Client: The target is a WXG100 family type VII secretion target from Lachnospiraceae: MMMDVHLKVTPEELKVKAEQVNGHLSALRQRFQSMEQSVNRSASYWQGEAGDMHRRDYQERKEGIGEIFRRLSEQVSDLQAIAANYQESERQVSEFLGDLPSDVIL

My starting design is this nanobody: QVQLVESGGGSVQAGGSLRLSCAASGSTDDIEATGWFRQAPGKEREGVAALDRFFDYAYYANSVKGRFTVSLDNAKNTVYLQMNSLKPEDTALYYCAATSKYNIGLLNPKKFDYWGQGTQVTVSA

Backbone model:
């Protein structure tokens, strides 16, 4: 029985989408780095239990955000691998058939 | 400027272990990520493992997951690659790389600015 697997996007579109997600996550990471600098600076003017709790709460949130980034990075890598596999399969079929337009690659 | 020096390569039989080291010097405070890459003769350079210096998360190529571990010693500015259960297919020249700009695709060599000279790993059957 043939598996009916149809992609709504091309391998090239998958690569573009993966790079877009990569760019957005990179920008978000930089914003967290700036936030951390502000949180760390607060130690010089906000001392005591409330200030210590604020900084500890930030560190706990950072751990959670980092796990999300790790999972998303793995998903982006998986999408890129899927796109590469489809491109290779398409190339192999094109070489086998011999009559697929080579100018489509342009 | 960042300088990277790899060490720890060598020859080992299949099933064996090696530990690679990558000592960083220079402007190391600017490093956002460090990665390990490898290149076998006649093949393209490929990502093996990477470490996010901000979140301390490691990323691995599927071919090495469960066998390789990347870690950082901040006091020595040294990143390690512990390679266990080595296979002949792991034979390659291994490079350490670093970047001052964060990107999710840390197994992509094009994302890295600084490179070491490489250390050879040879795994015999």

How does it sit?

Consultant: Nothing here is measured: structures and effects on binding are all computed. Numbering runs sequentially along each chain, not by an antibody scheme.

The nanobody lies across the target's helices. Its Glu32, in CDR1, and Asp52, in CDR2, form salt bridges with target Arg29. CDR2 also lays Phe54, Phe55, Tyr57 and Tyr59 over a surface running from target Arg29 and Phe32 to Arg70 and Ser73. In CDR3, Tyr102 meets target Ser26 and Arg29, while Ile104 nestles among target Asn22, Leu25, Ser73 and Val76.

Client: In the first round, is the Tyr57Phe variant a poorer binder than the starting design?

Consultant: No, it is predicted to be a better binder, and it becomes the working design. The tyrosine hydrogen-bonded to the backbone of target Glu63 and Glu67. Phenylalanine gives that up, stays against target Gly66 and Arg70, and reaches Phe69. Binder Glu32 also gains a backbone hydrogen bond with target Arg29. Nonpolar contact may be worth more here than the hydroxyl's bonds.

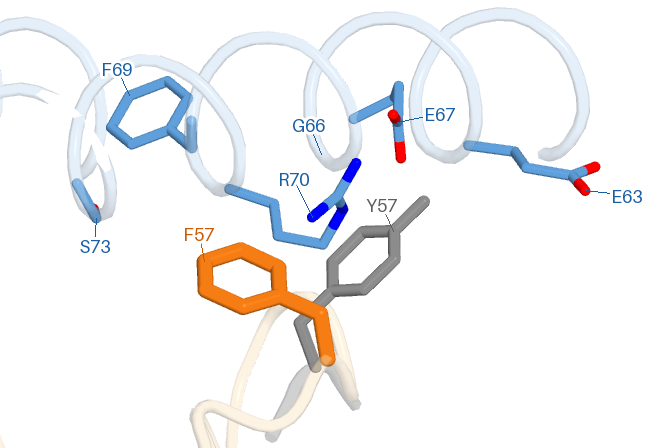
Tyr57Phe near target Gly66, Phe69 and Arg70, with the old side chain gray, the new one orange and target residues blue. In every panel, a dashed line is a polar contact in that particular model; only those that persist from model to model count as bonds in the text.

Client: Gain, loss or no change from Phe54Tyr?

Consultant: A predicted loss. Either ring lies against target Arg29, Phe32, Gln33, Glu36 and Lys62. Tyrosine adds a hydrogen bond to Glu36 but drops the backbone one with Lys62. Its hydroxyl may cost more to pull out of water than the new bond repays.

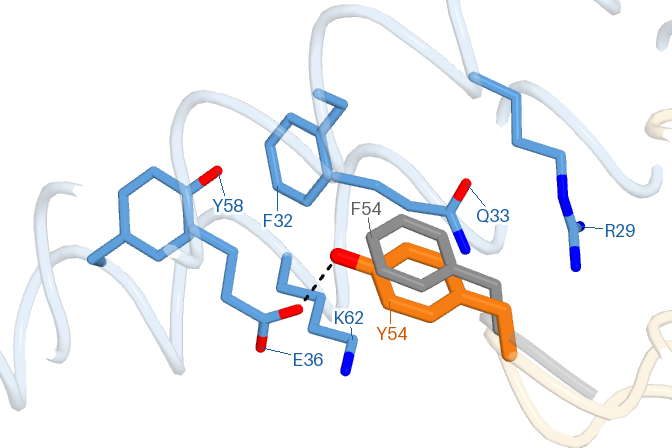
Phe54Tyr among target Arg29, Phe32, Glu36 and Lys62.

Client: Would Phe57Trp/Ile104Leu leave it binding any differently from the working design?

Consultant: Yes, far more weakly in the prediction. Tryptophan loses touch with target Phe69, leucine keeps isoleucine's partners, and binder Lys111 loses a salt bridge with target Glu19. Either replacement could be responsible.

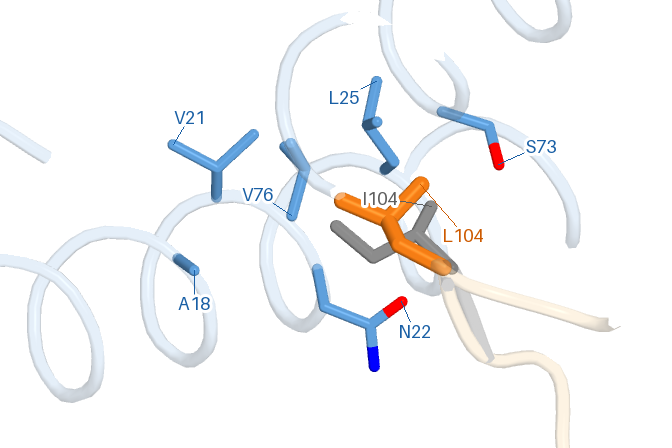
Ile104Leu beside target Asn22, Leu25 and Val76.

Client: Is the Phe54Thr variant a poorer binder?

Consultant: Yes, a far poorer one is expected, and the complex can no longer be modelled reliably. Threonine is probably too small to cover the surface the ring spans between target Arg29, Phe32 and Lys62.

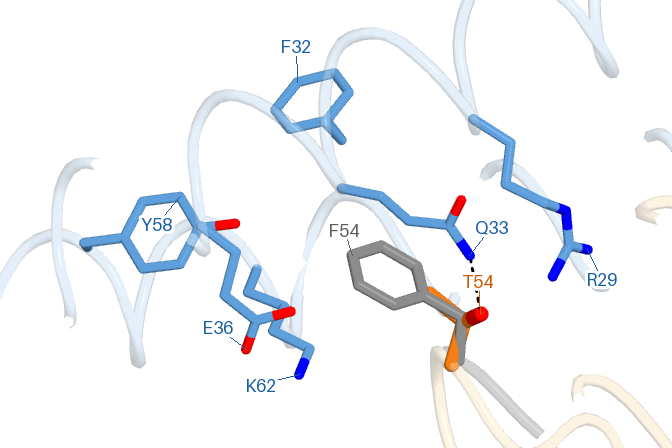
Phe54Thr with target Arg29, Phe32 and Lys62.

Client: Gain, loss or no change from Glu32His/Phe54Asp?

Consultant: A large predicted loss, with no dependable placement of the binder. Histidine removes a negative partner for target Arg29, while aspartate replaces the ring with a charge that could repel target Glu36. Their shares cannot be separated.

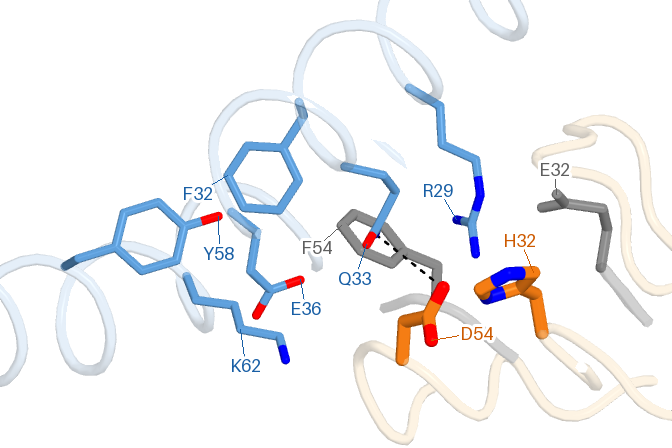
Glu32His/Phe54Asp near target Arg29, Gln33 and Glu36.

Client: Would Phe55Thr change the binding?

Consultant: Yes, it is modelled as far weaker, and the binder's position becomes uncertain. The ring rests over target Gly66, alongside Lys62, Ile65 and Phe69. Glycine has no side chain, leaving room that a flat ring can fill and a short threonine presumably cannot.

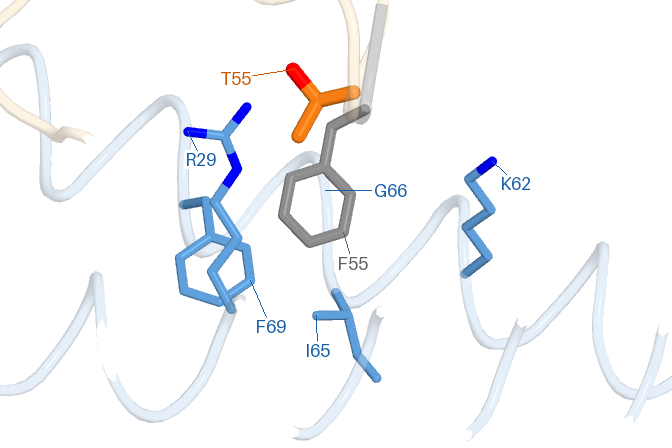
Phe55Thr by target Ile65, Gly66 and Phe69.

Client: Is the Glu32Asn variant a poorer binder?

Consultant: Yes, by the prediction. The backbone hydrogen bond with target Arg29 survives, but the salt bridge and the hydrogen bond to target Gln33 both go. Asparagine is neutral and shorter, so lost charge or lost reach could explain it.

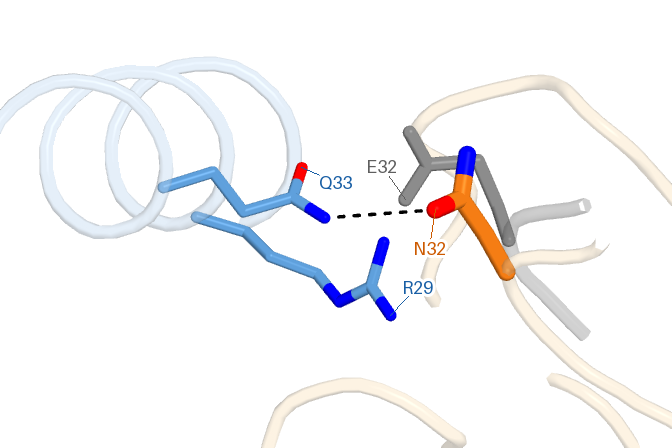
Glu32Asn facing target Arg29 and Gln33.

Client: Gain, loss or no change from Phe55Tyr/Tyr102Arg?

Consultant: A large computed loss, with no trustworthy complex to inspect. A hydroxyl may fit badly near target Ile65 and Phe69. Arginine, replacing a ring that touched target Leu25, Ser26, Arg29 and Phe69, may be repelled by Arg29. Neither idea is tested alone.

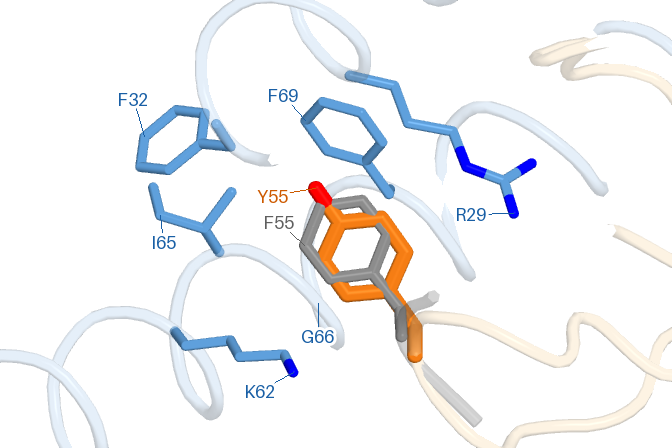
Phe55Tyr near target Ile65, Gly66 and Phe69.

Client: Would Gly105Phe leave it binding any differently?

Consultant: Yes, more strongly, as predicted, so it joins the working design. This CDR3 glycine only grazed target Ser77 and Gln80. The ring spreads across target Ala18, Glu19, Asn22, Val76 and Gln80. Burying that surface seems to outweigh a lost hydrogen bond between binder Asn103 and target Asn22.

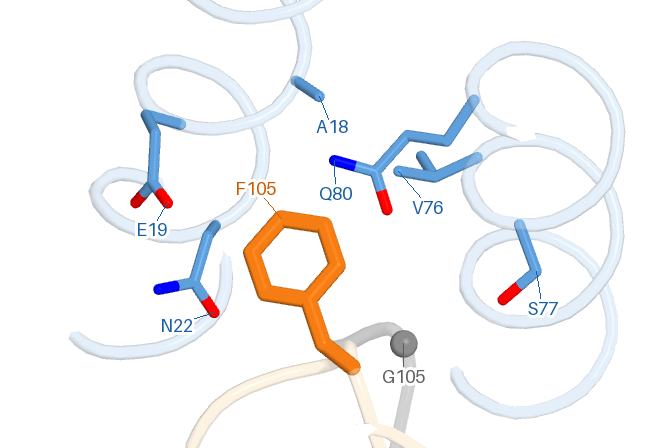
Gly105Phe with target Ala18, Glu19, Val76 and Gln80.

Client: Is the Ile104Tyr/Phe105Arg variant a poorer binder than that?

Consultant: Yes, it is expected to be poorer. Tyrosine hydrogen-bonds to target Glu19 and Gln80 but leaves Leu25 and Ser73, which isoleucine covered. Arginine merely brushes Gln80, and binder Lys111 loses its salt bridge with target Glu19. The new polar contacts apparently do not repay these losses.

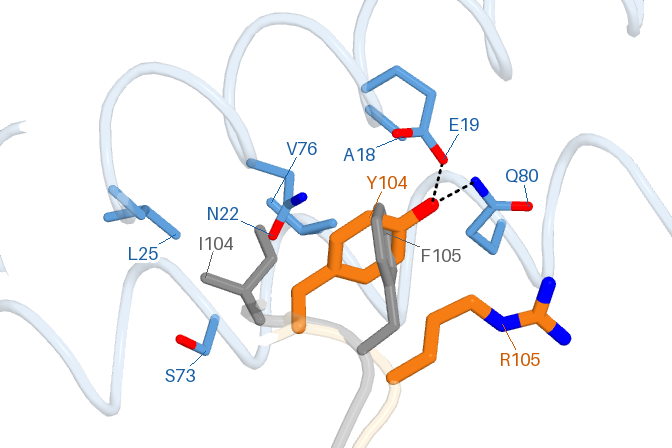
Ile104Tyr/Phe105Arg near target Glu19, Leu25, Val76 and Gln80.

Client: Gain, loss or no change from Glu32Gln?

Consultant: Essentially no predicted change, so Glu32 stays. The salt bridge goes, yet glutamine hydrogen-bonds to both target Arg29 and Gln33. Set beside the asparagine result, this suggests that reach and hydrogen bonding matter more here than charge.

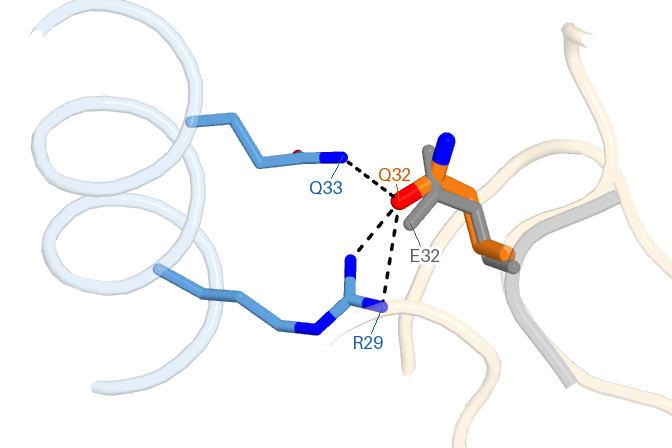
Glu32Gln facing target Arg29 and Gln33.

Client: Would Phe55Trp/Tyr102Asn alter the binding?

Consultant: Yes, the prediction is weaker binding. Tryptophan keeps phenylalanine's partners and adds target Arg29 and Phe32. Asparagine still touches target Ser26, Arg29 and Phe69, but loses the backbone hydrogen bond with Ser26. Crowding at 55 and a missing ring at 102 are both plausible causes.

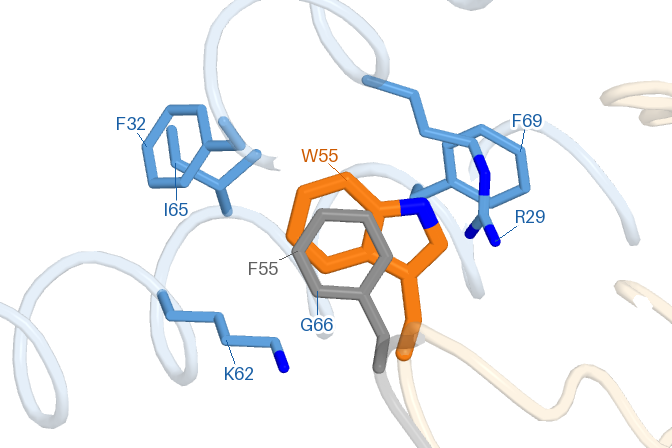
Phe55Trp among target Arg29, Phe32, Ile65 and Phe69.

Client: Is the Asn103Ser/Ile104Val variant a poorer binder?

Consultant: No, it is predicted to be better, and both replacements are carried forward. Serine, like asparagine, only skims target Asn22 and Ser26. Valine keeps isoleucine's contacts, including the backbone hydrogen bond with Asn22, and adds target Phe69. The smaller residues may let the loop settle closer, but neither can take the credit alone.

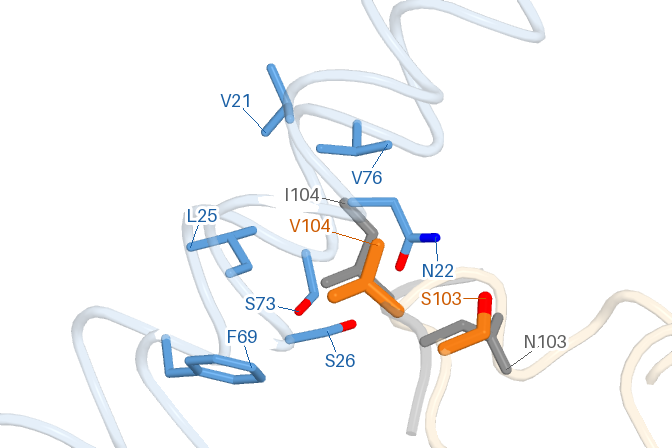
Asn103Ser/Ile104Val beside target Asn22, Leu25, Phe69 and Val76.

Client: Gain, loss or no change from Glu32Asp/Val104Arg?

Consultant: A large modelled loss, and the binder cannot be placed reliably. Aspartate keeps the charge but may fall short of target Gln33, while arginine brings a long, charged chain to the nonpolar patch of target Leu25, Phe69 and Val76. Both could contribute.

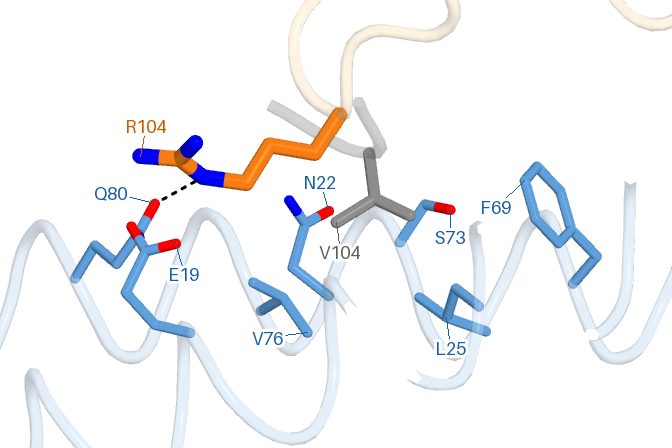
Val104Arg near target Leu25, Phe69 and Val76.

Client: Would Asp52Asn/Phe54Trp leave it binding any differently?

Consultant: Yes, more weakly by prediction. Asparagine gives up the salt bridge with target Arg29 and finds no lasting partner. Tryptophan loses target Phe32 and the backbone bond with Lys62. Binder Glu32 also sheds its hydrogen bonds, while Tyr59 and Tyr102 gain others, hinting at a shifted fit that cannot be pinned on either replacement.

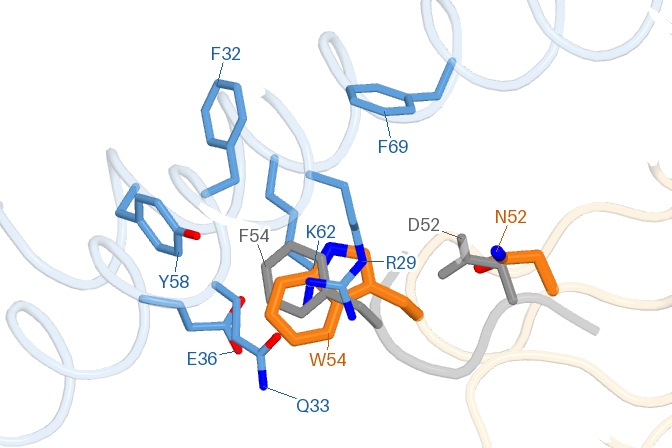
Asp52Asn/Phe54Trp near target Arg29, Phe32 and Lys62.

Client: Is the Arg53Trp variant a poorer binder?

Consultant: No, it is predicted to be equivalent, and Arg53 stays. Either side chain at this CDR2 position hardly reaches target Arg29, so its chemistry probably matters little. Binder Tyr59 loses contact with target Ser77 at no evident cost.

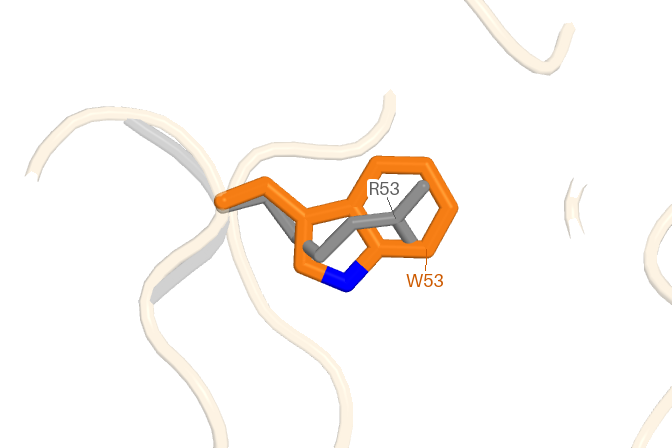
Arg53Trp, with no target residue close enough to be drawn.

Client: Gain, loss or no change from Phe54Tyr in the present working design?

Consultant: A predicted loss again. This time tyrosine keeps the backbone bond with target Lys62 and hydrogen-bonds to Glu36 and the backbone of Phe32, though binder Val104 loses target Phe69. The Lys62 bond therefore cannot explain both results, and the contacts give no clear answer. The cost of burying a hydroxyl would fit both.

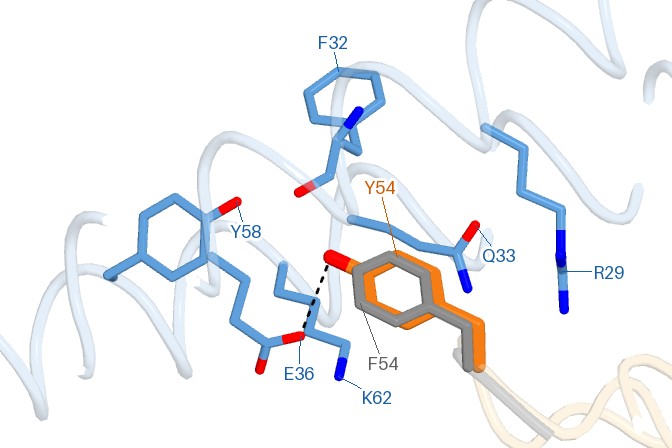
Phe54Tyr with target Phe32, Glu36 and Lys62.

Client: Which design comes out best, and what does this target want?

Consultant: The best carries Tyr57Phe/Asn103Ser/Ile104Val/Gly105Phe: QVQLVESGGGSVQAGGSLRLSCAASGSTDDIEATGWFRQAPGKEREGVAALDRFFDFAYYANSVKGRFTVSLDNAKNTVYLQMNSLKPEDTALYYCAATSKYSVFLLNPKKFDYWGQGTQVTVSA

It is predicted to bind far better than the start, with moderate confidence in the modelled interface.

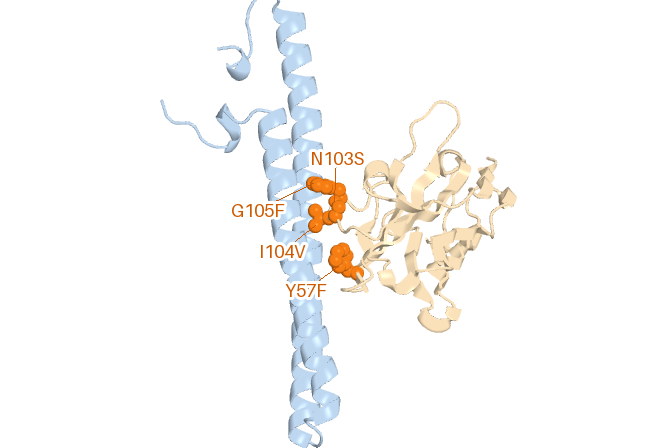
The final complex, target pale blue and binder pale orange, with side chains that differ from the start as orange spheres.

Consultant: The predictions favor phenylalanines along the helices: binder 54 against target Phe32 and Lys62, 55 over Gly66, 57 by Phe69 and Arg70, and 105 between Ala18 and Gln80. Position 104 suits a compact nonpolar residue near target Leu25 and Val76, with valine favored alongside Ser103.

Around target Arg29, they favor a long hydrogen-bonding side chain at binder 32, glutamate or glutamine. Asp52 and Tyr102 look worth keeping, though each is replaced only in combination. Position 53 seems tolerant.

They weigh against threonine at 54 or 55, tyrosine at 54 or 57, and asparagine at 32. Arginine at 102, 104 or 105 and tryptophan at 54, 55 or 57 appear only in losing pairs, so the case against them is less certain. On this surface, the predictions generally favor a well-fitted nonpolar side chain over an extra hydrogen bond.